# Nanobody swaps against a Spo0E family phosphatase

The target is an aspartyl-phosphate phosphatase Spo0E family protein from Bacillaceae.

Target sequence: MFFRTARFLQQNIEEKRIKLQEAQKQNNDNNHEIVEIRHQLDTDLNELQKLLKKIAGKKTKVNVKPV

Starting nanobody, numbered sequentially: QVQLQESGGGLVQPGGSLRLSCTASESLSDLIYMGWYRQISGKERELVARIFGRSGIIDYSDSVKGRFTITRDNTKNTVYLQMNSLKRGDTAVYYCNARLYRGLDKKNIWGQGTQVTVSS

A model of the two together, with the target as the first chain:
Amino acid sequence: MFFRTARFLQQNIEEKRIKLQEAQKQNNDNNHEIVEIRHQLDTDLNELQKLLKKIAGKKTKVNVKPV
Amino acid sequence: QVQLQESGGGLVQPGGSLRLSCTASESLSDLIYMGWYRQISGKERELVARIFGRSGIIDYSDSVKGRFTITRDNTKNTVYLQMNSLKRGDTAVYYCNARLYRGLDKKNIWGQGTQVTVSS
Repeated sequence: MFFRTARFLQQNIEEKRIKLQEAQKQNNDNNHEIVEIRHQLDTDLNELQKLLKKIAGKKTKVNVKPV
Repeated sequence: QVQLQESGGGLVQPGGSLRLSCTASESLSDLIYMGWYRQISGKERELVARIFGRSGIIDYSDSVKGRFTITRDNTKNTVYLQMNSLKRGDTAVYYCNARLYRGLDKKNIWGQGTQVTVSS
């Protein structure tokens, strides 16, 4: 359920990282494009972090019982 | 193992057209991008065109914009490169390329290449 959504978000993040790297190579005249891509990346990374916290919060509730 | 098979290369006169195709041996569900690079003799391999797997965004190199068109047919695991208004400078070996996730790793997969020669 959450794992498929996280994979799609990882793919989107990787695509934006590639686009950012290419924009940074091309003589930096595209500062607006770079700023926009960085903003979109921050949004996607925040969403990914929220999903990973949900997954981590569901993994284990460890109850230590005295013997 | 994913394999890429190119076809459609050949000899053509300046101003002519060719259509390349590249078929993956299996469906590519974790695709980052797929497309073509080319190697002009004496130069490094360079991007020609690619299509991103999730967004569908298409990149073209400046040297081919307006002349080349990449399309994707997901039902056939195939990408096509329509090459119009070919110039002598387009002479190169064209390589199909896919970048994708395999587990936690990112992998590049390359075809064997197909020769395109533009000569009168």

All structures and binding changes here are computed predictions, not measurements.

## S55H/K106S

Q: How does S55H/K106S compare with the starting baseline?

A: It ranks worse. In the baseline, binder Ser55 (CDR2) hydrogen-bonds to target Glu15, and binder Lys106 (CDR3) forms a salt bridge with target Glu14. The candidate cannot be placed reliably, so losing these bonds is only a possible cause.

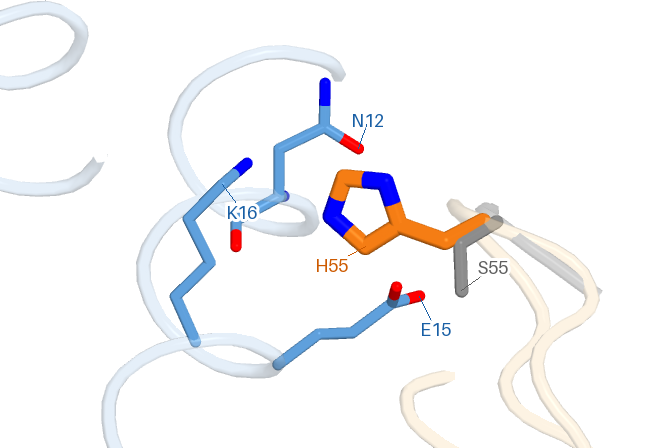
S55H overlaid on the baseline pose near Asn12, Glu15 and Lys16, with the old side chain gray, the new orange and target residues blue. These views use one predicted model apiece and draw its polar contacts as dashes; the description keeps to bonds found in a majority of the models.

## Y33M/D59K

Q: What does Y33M/D59K do?

A: Predicted affinity is higher, making this the baseline. In CDR1, Met33 rests on target Ile18 as tyrosine did. In CDR2, position 59 trades a salt bridge with target Lys19 for packing against target Glu22, whose charge may suit lysine. Neither swap is tested alone.

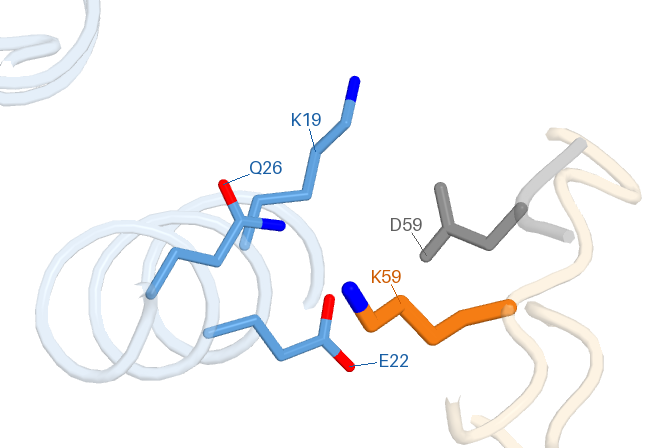
D59K beside target Lys19, Glu22 and Gln26.

## F52Y/S55A

Q: How does F52Y/S55A fare in CDR2?

A: It is a far poorer predicted binder. Baseline Phe52 lies across target Glu15, Ile18 and Lys19. Tyrosine adds a hydroxyl there, while alanine removes the one Ser55 offers Glu15. Either could matter, but the candidate's pose is uncertain.

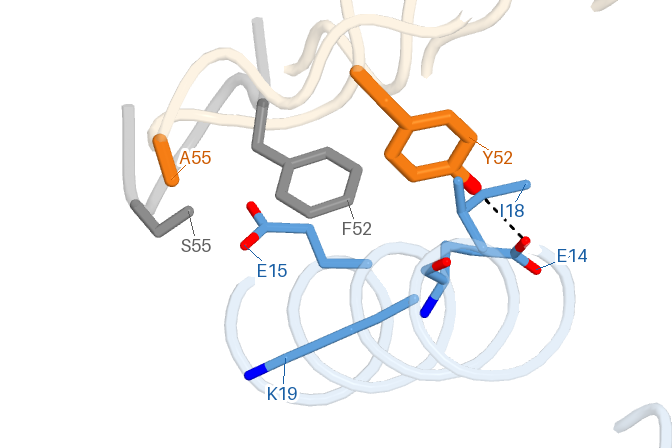
F52Y/S55A with target Glu14, Glu15, Ile18 and Lys19.

## L104F

Q: What happens with L104F in CDR3?

A: It ranks far better and becomes the baseline. Leu104 only grazes target Gln10, and phenylalanine makes no lasting contact, so direct contacts do not explain the gain. Binder Tyr101 gains packing and Gly103 a backbone hydrogen bond with target Arg7, perhaps because the loop settles differently. Binder Asp30 loses a backbone bond to target Gln11.

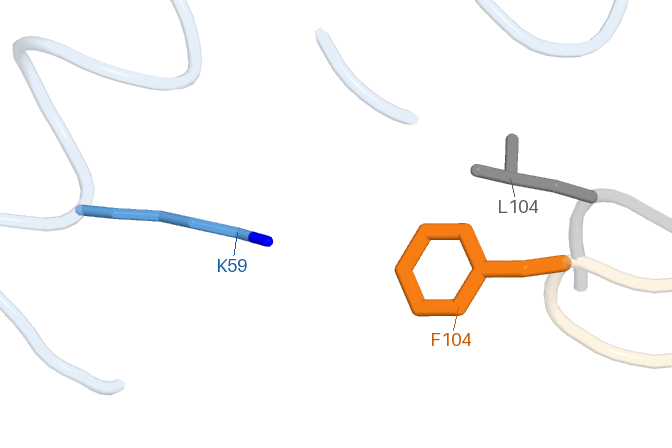
L104F near the target's Lys59, with the old binder overlaid on the new pose.

## R54G/L100A/Y101T/G103S

Q: Where does R54G/L100A/Y101T/G103S rank?

A: Far worse. In CDR2, Gly54 keeps the backbone bond to target Glu15 but loses arginine's packing on target Phe8 and Gln11. Thr101 gives up the ring's contacts with target Arg7, Gln10 and Glu14, and Ser103 loses the Arg7 bond. Position 100 has no stable contact either way. The combined losses probably explain the drop.

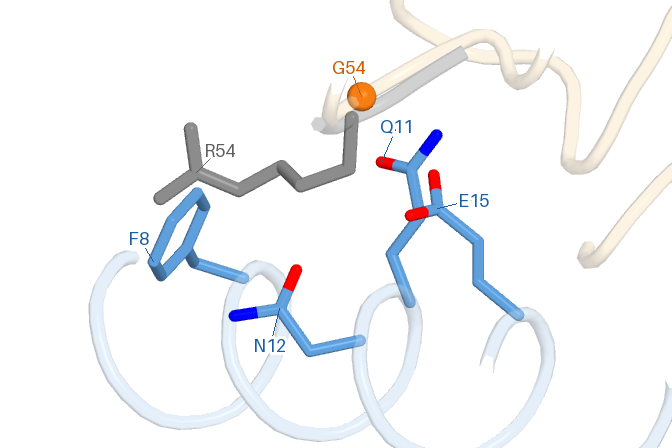
R54G with target Phe8, Gln11, Asn12 and Glu15.

## L31M/I57E/L100F/Y101F

Q: What is the effect of L31M/I57E/L100F/Y101F?

A: It is predicted to improve binding and is carried forward. In CDR2, Glu57 forms a salt bridge with target Lys19, where isoleucine had no stable contact. Phe101 adds target Gln11 to the ring's partners. Met31 retains a backbone bond to Gln11, and Phe100 stays off the target. The new contacts plausibly help, though neither is isolated.

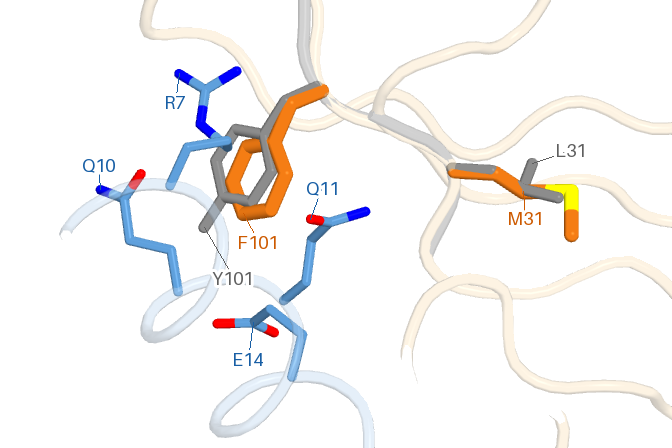
Y101F and L31M with target Arg7, Gln10, Gln11 and Glu14.

## R54G/E57A/F101T/K107S

Q: How does R54G/E57A/F101T/K107S compare?

A: It is far inferior by the score, with no dependable pose. The swaps remove Arg54's packing surface, Glu57's charge and Phe101's ring, probably too much together. Binder Lys107 had no lasting target contact.

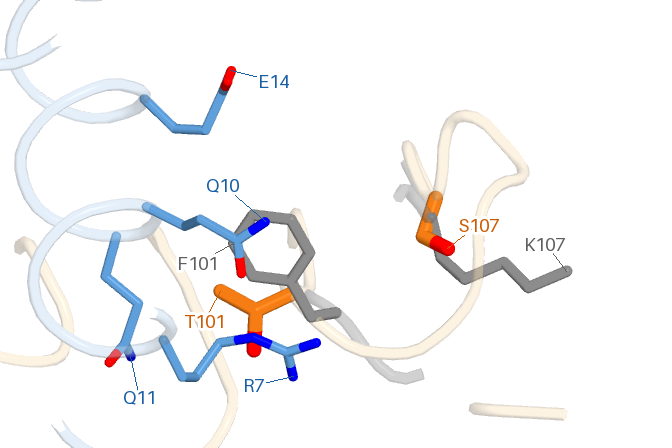
F101T/K107S overlaid on the baseline pose near target Arg7, Gln10, Gln11 and Glu14.

## F52V

Q: What does F52V do alone?

A: Predicted affinity is much lower. Valine still touches target Glu15 but misses Ile18 and Lys19. Being hydrophobic seems insufficient here without the reach to span this stretch of helix.

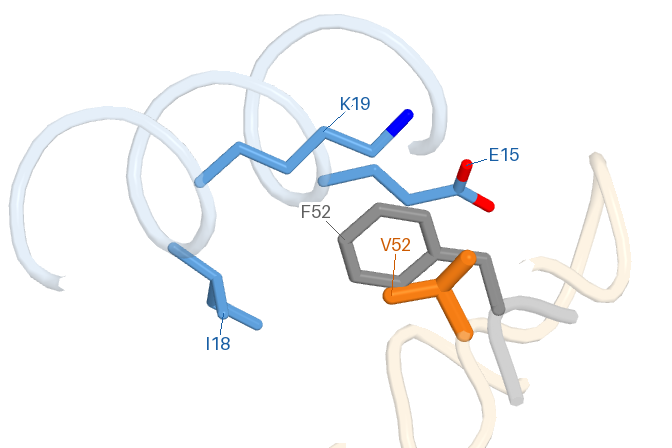
F52V with target Glu15, Ile18 and Lys19.

## I32S

Q: And I32S in CDR1?

A: This swap ranks worse. Serine still contacts target Glu14, but presumably covers less of its carbon chain. Binder Phe101 also loses target Arg7, although binder Asp30 regains its bond to target Gln11.

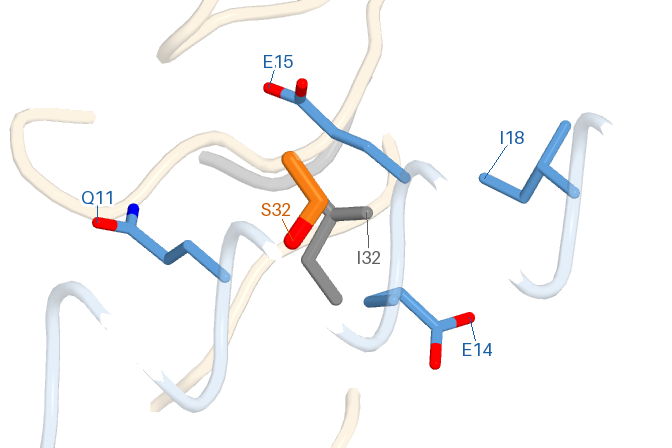
I32S with target Gln11, Glu14, Glu15 and Ile18.

## M33Q/R50T

Q: What follows from M33Q/R50T?

A: It is predicted to impair binding greatly. Gln33 still meets target Ile18, but brings a polar amide to a hydrophobic partner. In CDR2, Thr50 loses arginine's salt bridge with target Glu22, and binder Glu57 stops packing against target Lys19. Either swap may contribute.

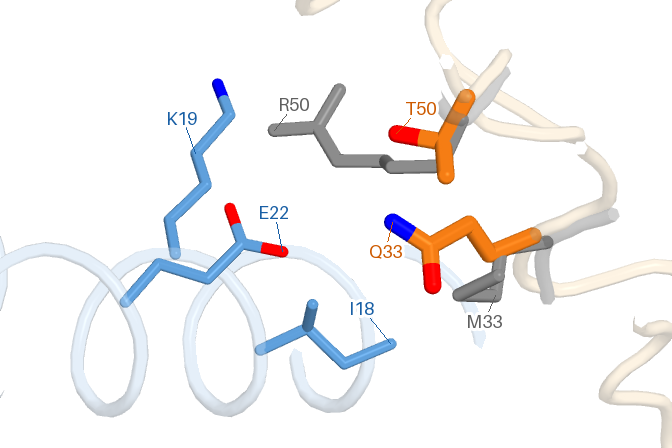
M33Q/R50T with target Ile18, Lys19 and Glu22.

## R54D

Q: How does R54D fare?

A: The candidate ranks far worse, and its placement is unreliable. Aspartate probably lacks arginine's reach to target Phe8 and Gln11, and its charge may repel target Glu15.

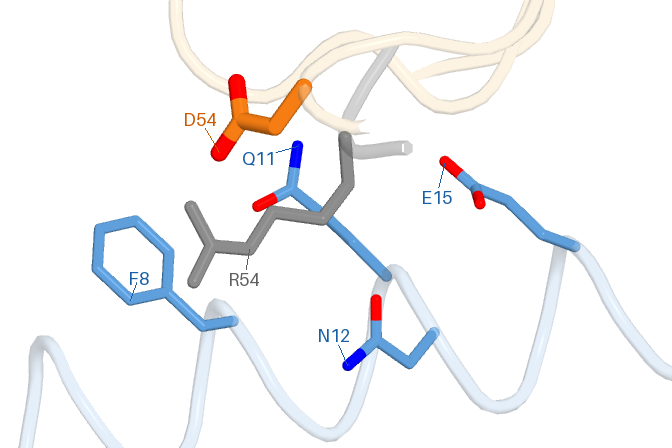
R54D overlaid on the baseline pose near target Phe8, Gln11, Asn12 and Glu15.

## I32T/R54A

Q: What about I32T/R54A?

A: It is a poorer predicted binder. Thr32 keeps target Glu14 and Ala54 keeps the backbone bond to target Glu15, but packing on Phe8 and Gln11 disappears. Binder Asp30, Phe101 and Gly103 also lose contacts with target Arg7, suggesting effects beyond the swapped sites.

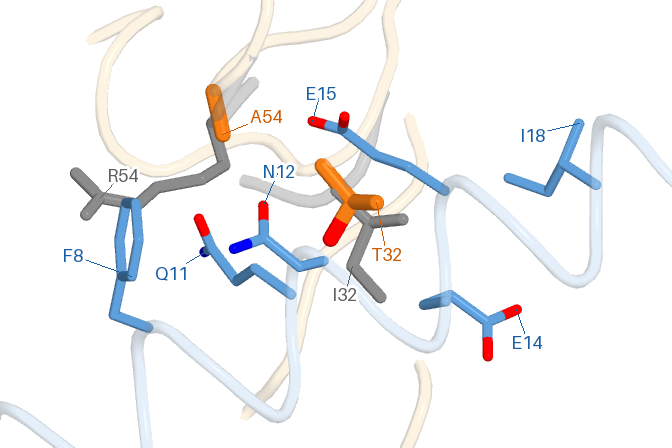
R54A and I32T with target Phe8, Gln11, Asn12, Glu14, Glu15 and Ile18.

## R54L/S55G/E57R/R99L

Q: Where does R54L/S55G/E57R/R99L stand?

A: Predicted affinity is far lower. Leu54 keeps arginine's contacts and adds packing on target Asn12 and Glu15. However, Gly55 loses the hydrogen bonds to Glu15, and Arg57 puts a positive charge beside target Lys19, both likely costs. Position 99 in CDR3 remains peripheral.

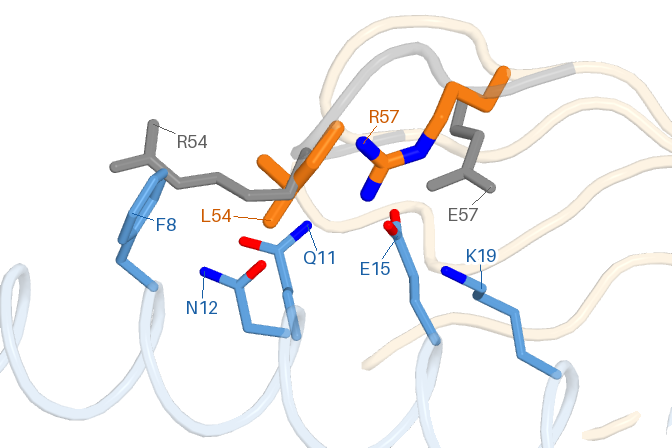
R54L and E57R with target Phe8, Gln11, Asn12, Glu15 and Lys19.

## S29L/D30S/R50K/F52L

Q: How does S29L/D30S/R50K/F52L perform?

A: It is greatly inferior by the score. In CDR1, Leu29 gains a backbone bond to target Gln11, but Ser30 forfeits salt bridges with target Arg4 and Arg7. Lys50 preserves the bridge to target Glu22, while Leu52 falls short of target Lys19. The lost charge and ring are the likeliest causes.

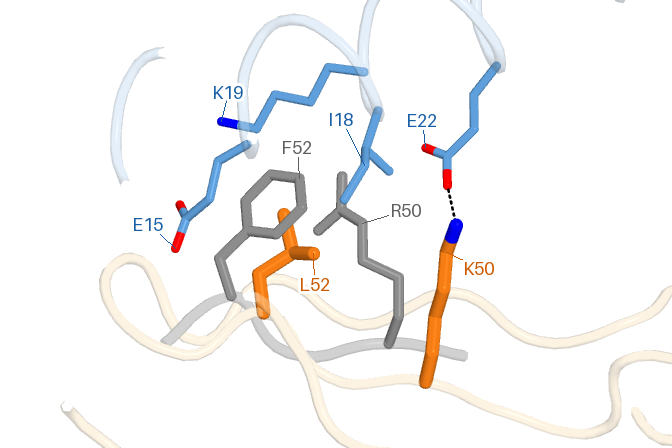
F52L and R50K with target Glu15, Ile18, Lys19 and Glu22.

## D30N/R54A/R99Q/F101Y

Q: What does D30N/R54A/R99Q/F101Y bring?

A: A far poorer predicted binder. Neutral Asn30 loses both salt bridges, Ala54 loses target Phe8, and Gln99 only brushes target Ile18. Tyr101 gains a hydrogen bond to target Glu14 but leaves Arg7 and Gln11. That bond apparently cannot offset the losses.

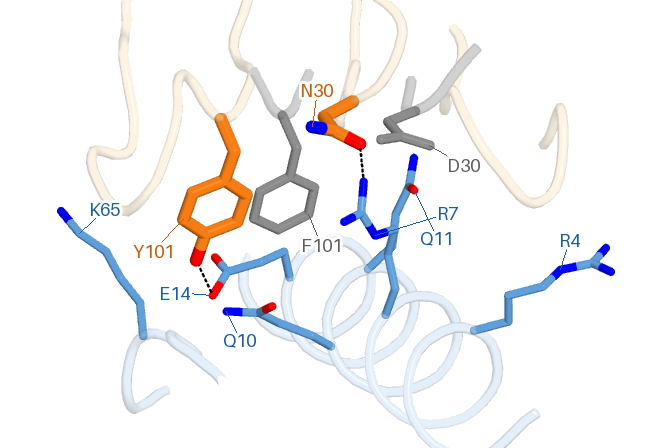
F101Y and D30N with target Arg4, Arg7, Gln10, Gln11, Glu14 and Lys65.

## M33W

Q: What is the result of M33W?

A: It ranks worse. Tryptophan fails to hold methionine's contact with target Ile18, perhaps because its rigid double ring fits poorly.

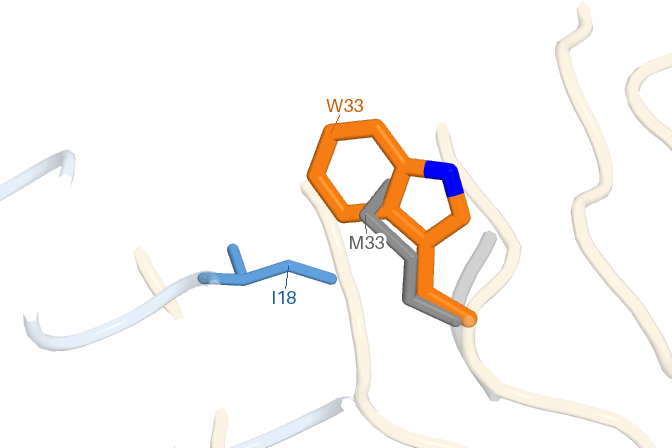
M33W beside target Ile18.

## The final design

The best design carries L31M/Y33M/I57E/D59K/L100F/Y101F/L104F. It ranks far better than the start, with moderate confidence in its predicted interface.

Final sequence: QVQLQESGGGLVQPGGSLRLSCTASESLSDMIMMGWYRQISGKERELVARIFGRSGEIKYSDSVKGRFTITRDNTKNTVYLQMNSLKRGDTAVYYCNARFFRGFDKKNIWGQGTQVTVSS

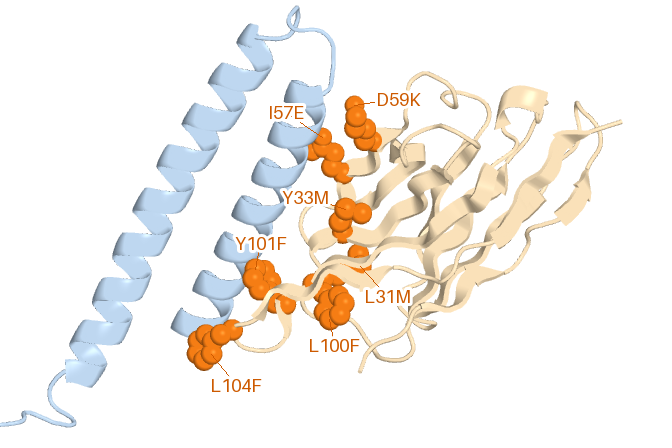
The final complex, target pale blue and binder pale orange, with side chains that differ from the start as orange spheres.

## What the target wants

The predictions favor complementary charges along one target helix: binder Asp30 for target Arg4 and Arg7, Lys106 for Glu14, Glu57 for Lys19, and Arg50 and Lys59 near Glu22. Binder Ser55 supplies hydrogen bonds to target Glu15. Support for these comes from candidates with several swaps.

Single swaps favor binder Phe52 across target Glu15, Ile18 and Lys19, long Arg54 over Phe8 and Gln11, hydrophobic Ile32 on Glu14, and flexible Met33 on Ile18. In CDR3, Phe104 is strongly favored despite lacking a stable target contact, while the Phe101 ring and Gly103 backbone engage target Arg7.

The predictions disfavor shrinking binder positions 32 or 52, aspartate at 54 and tryptophan at 33. Less certainly, they argue against removing the ring at 101, neutralizing Asp30, or placing a positive charge at 57 beside target Lys19.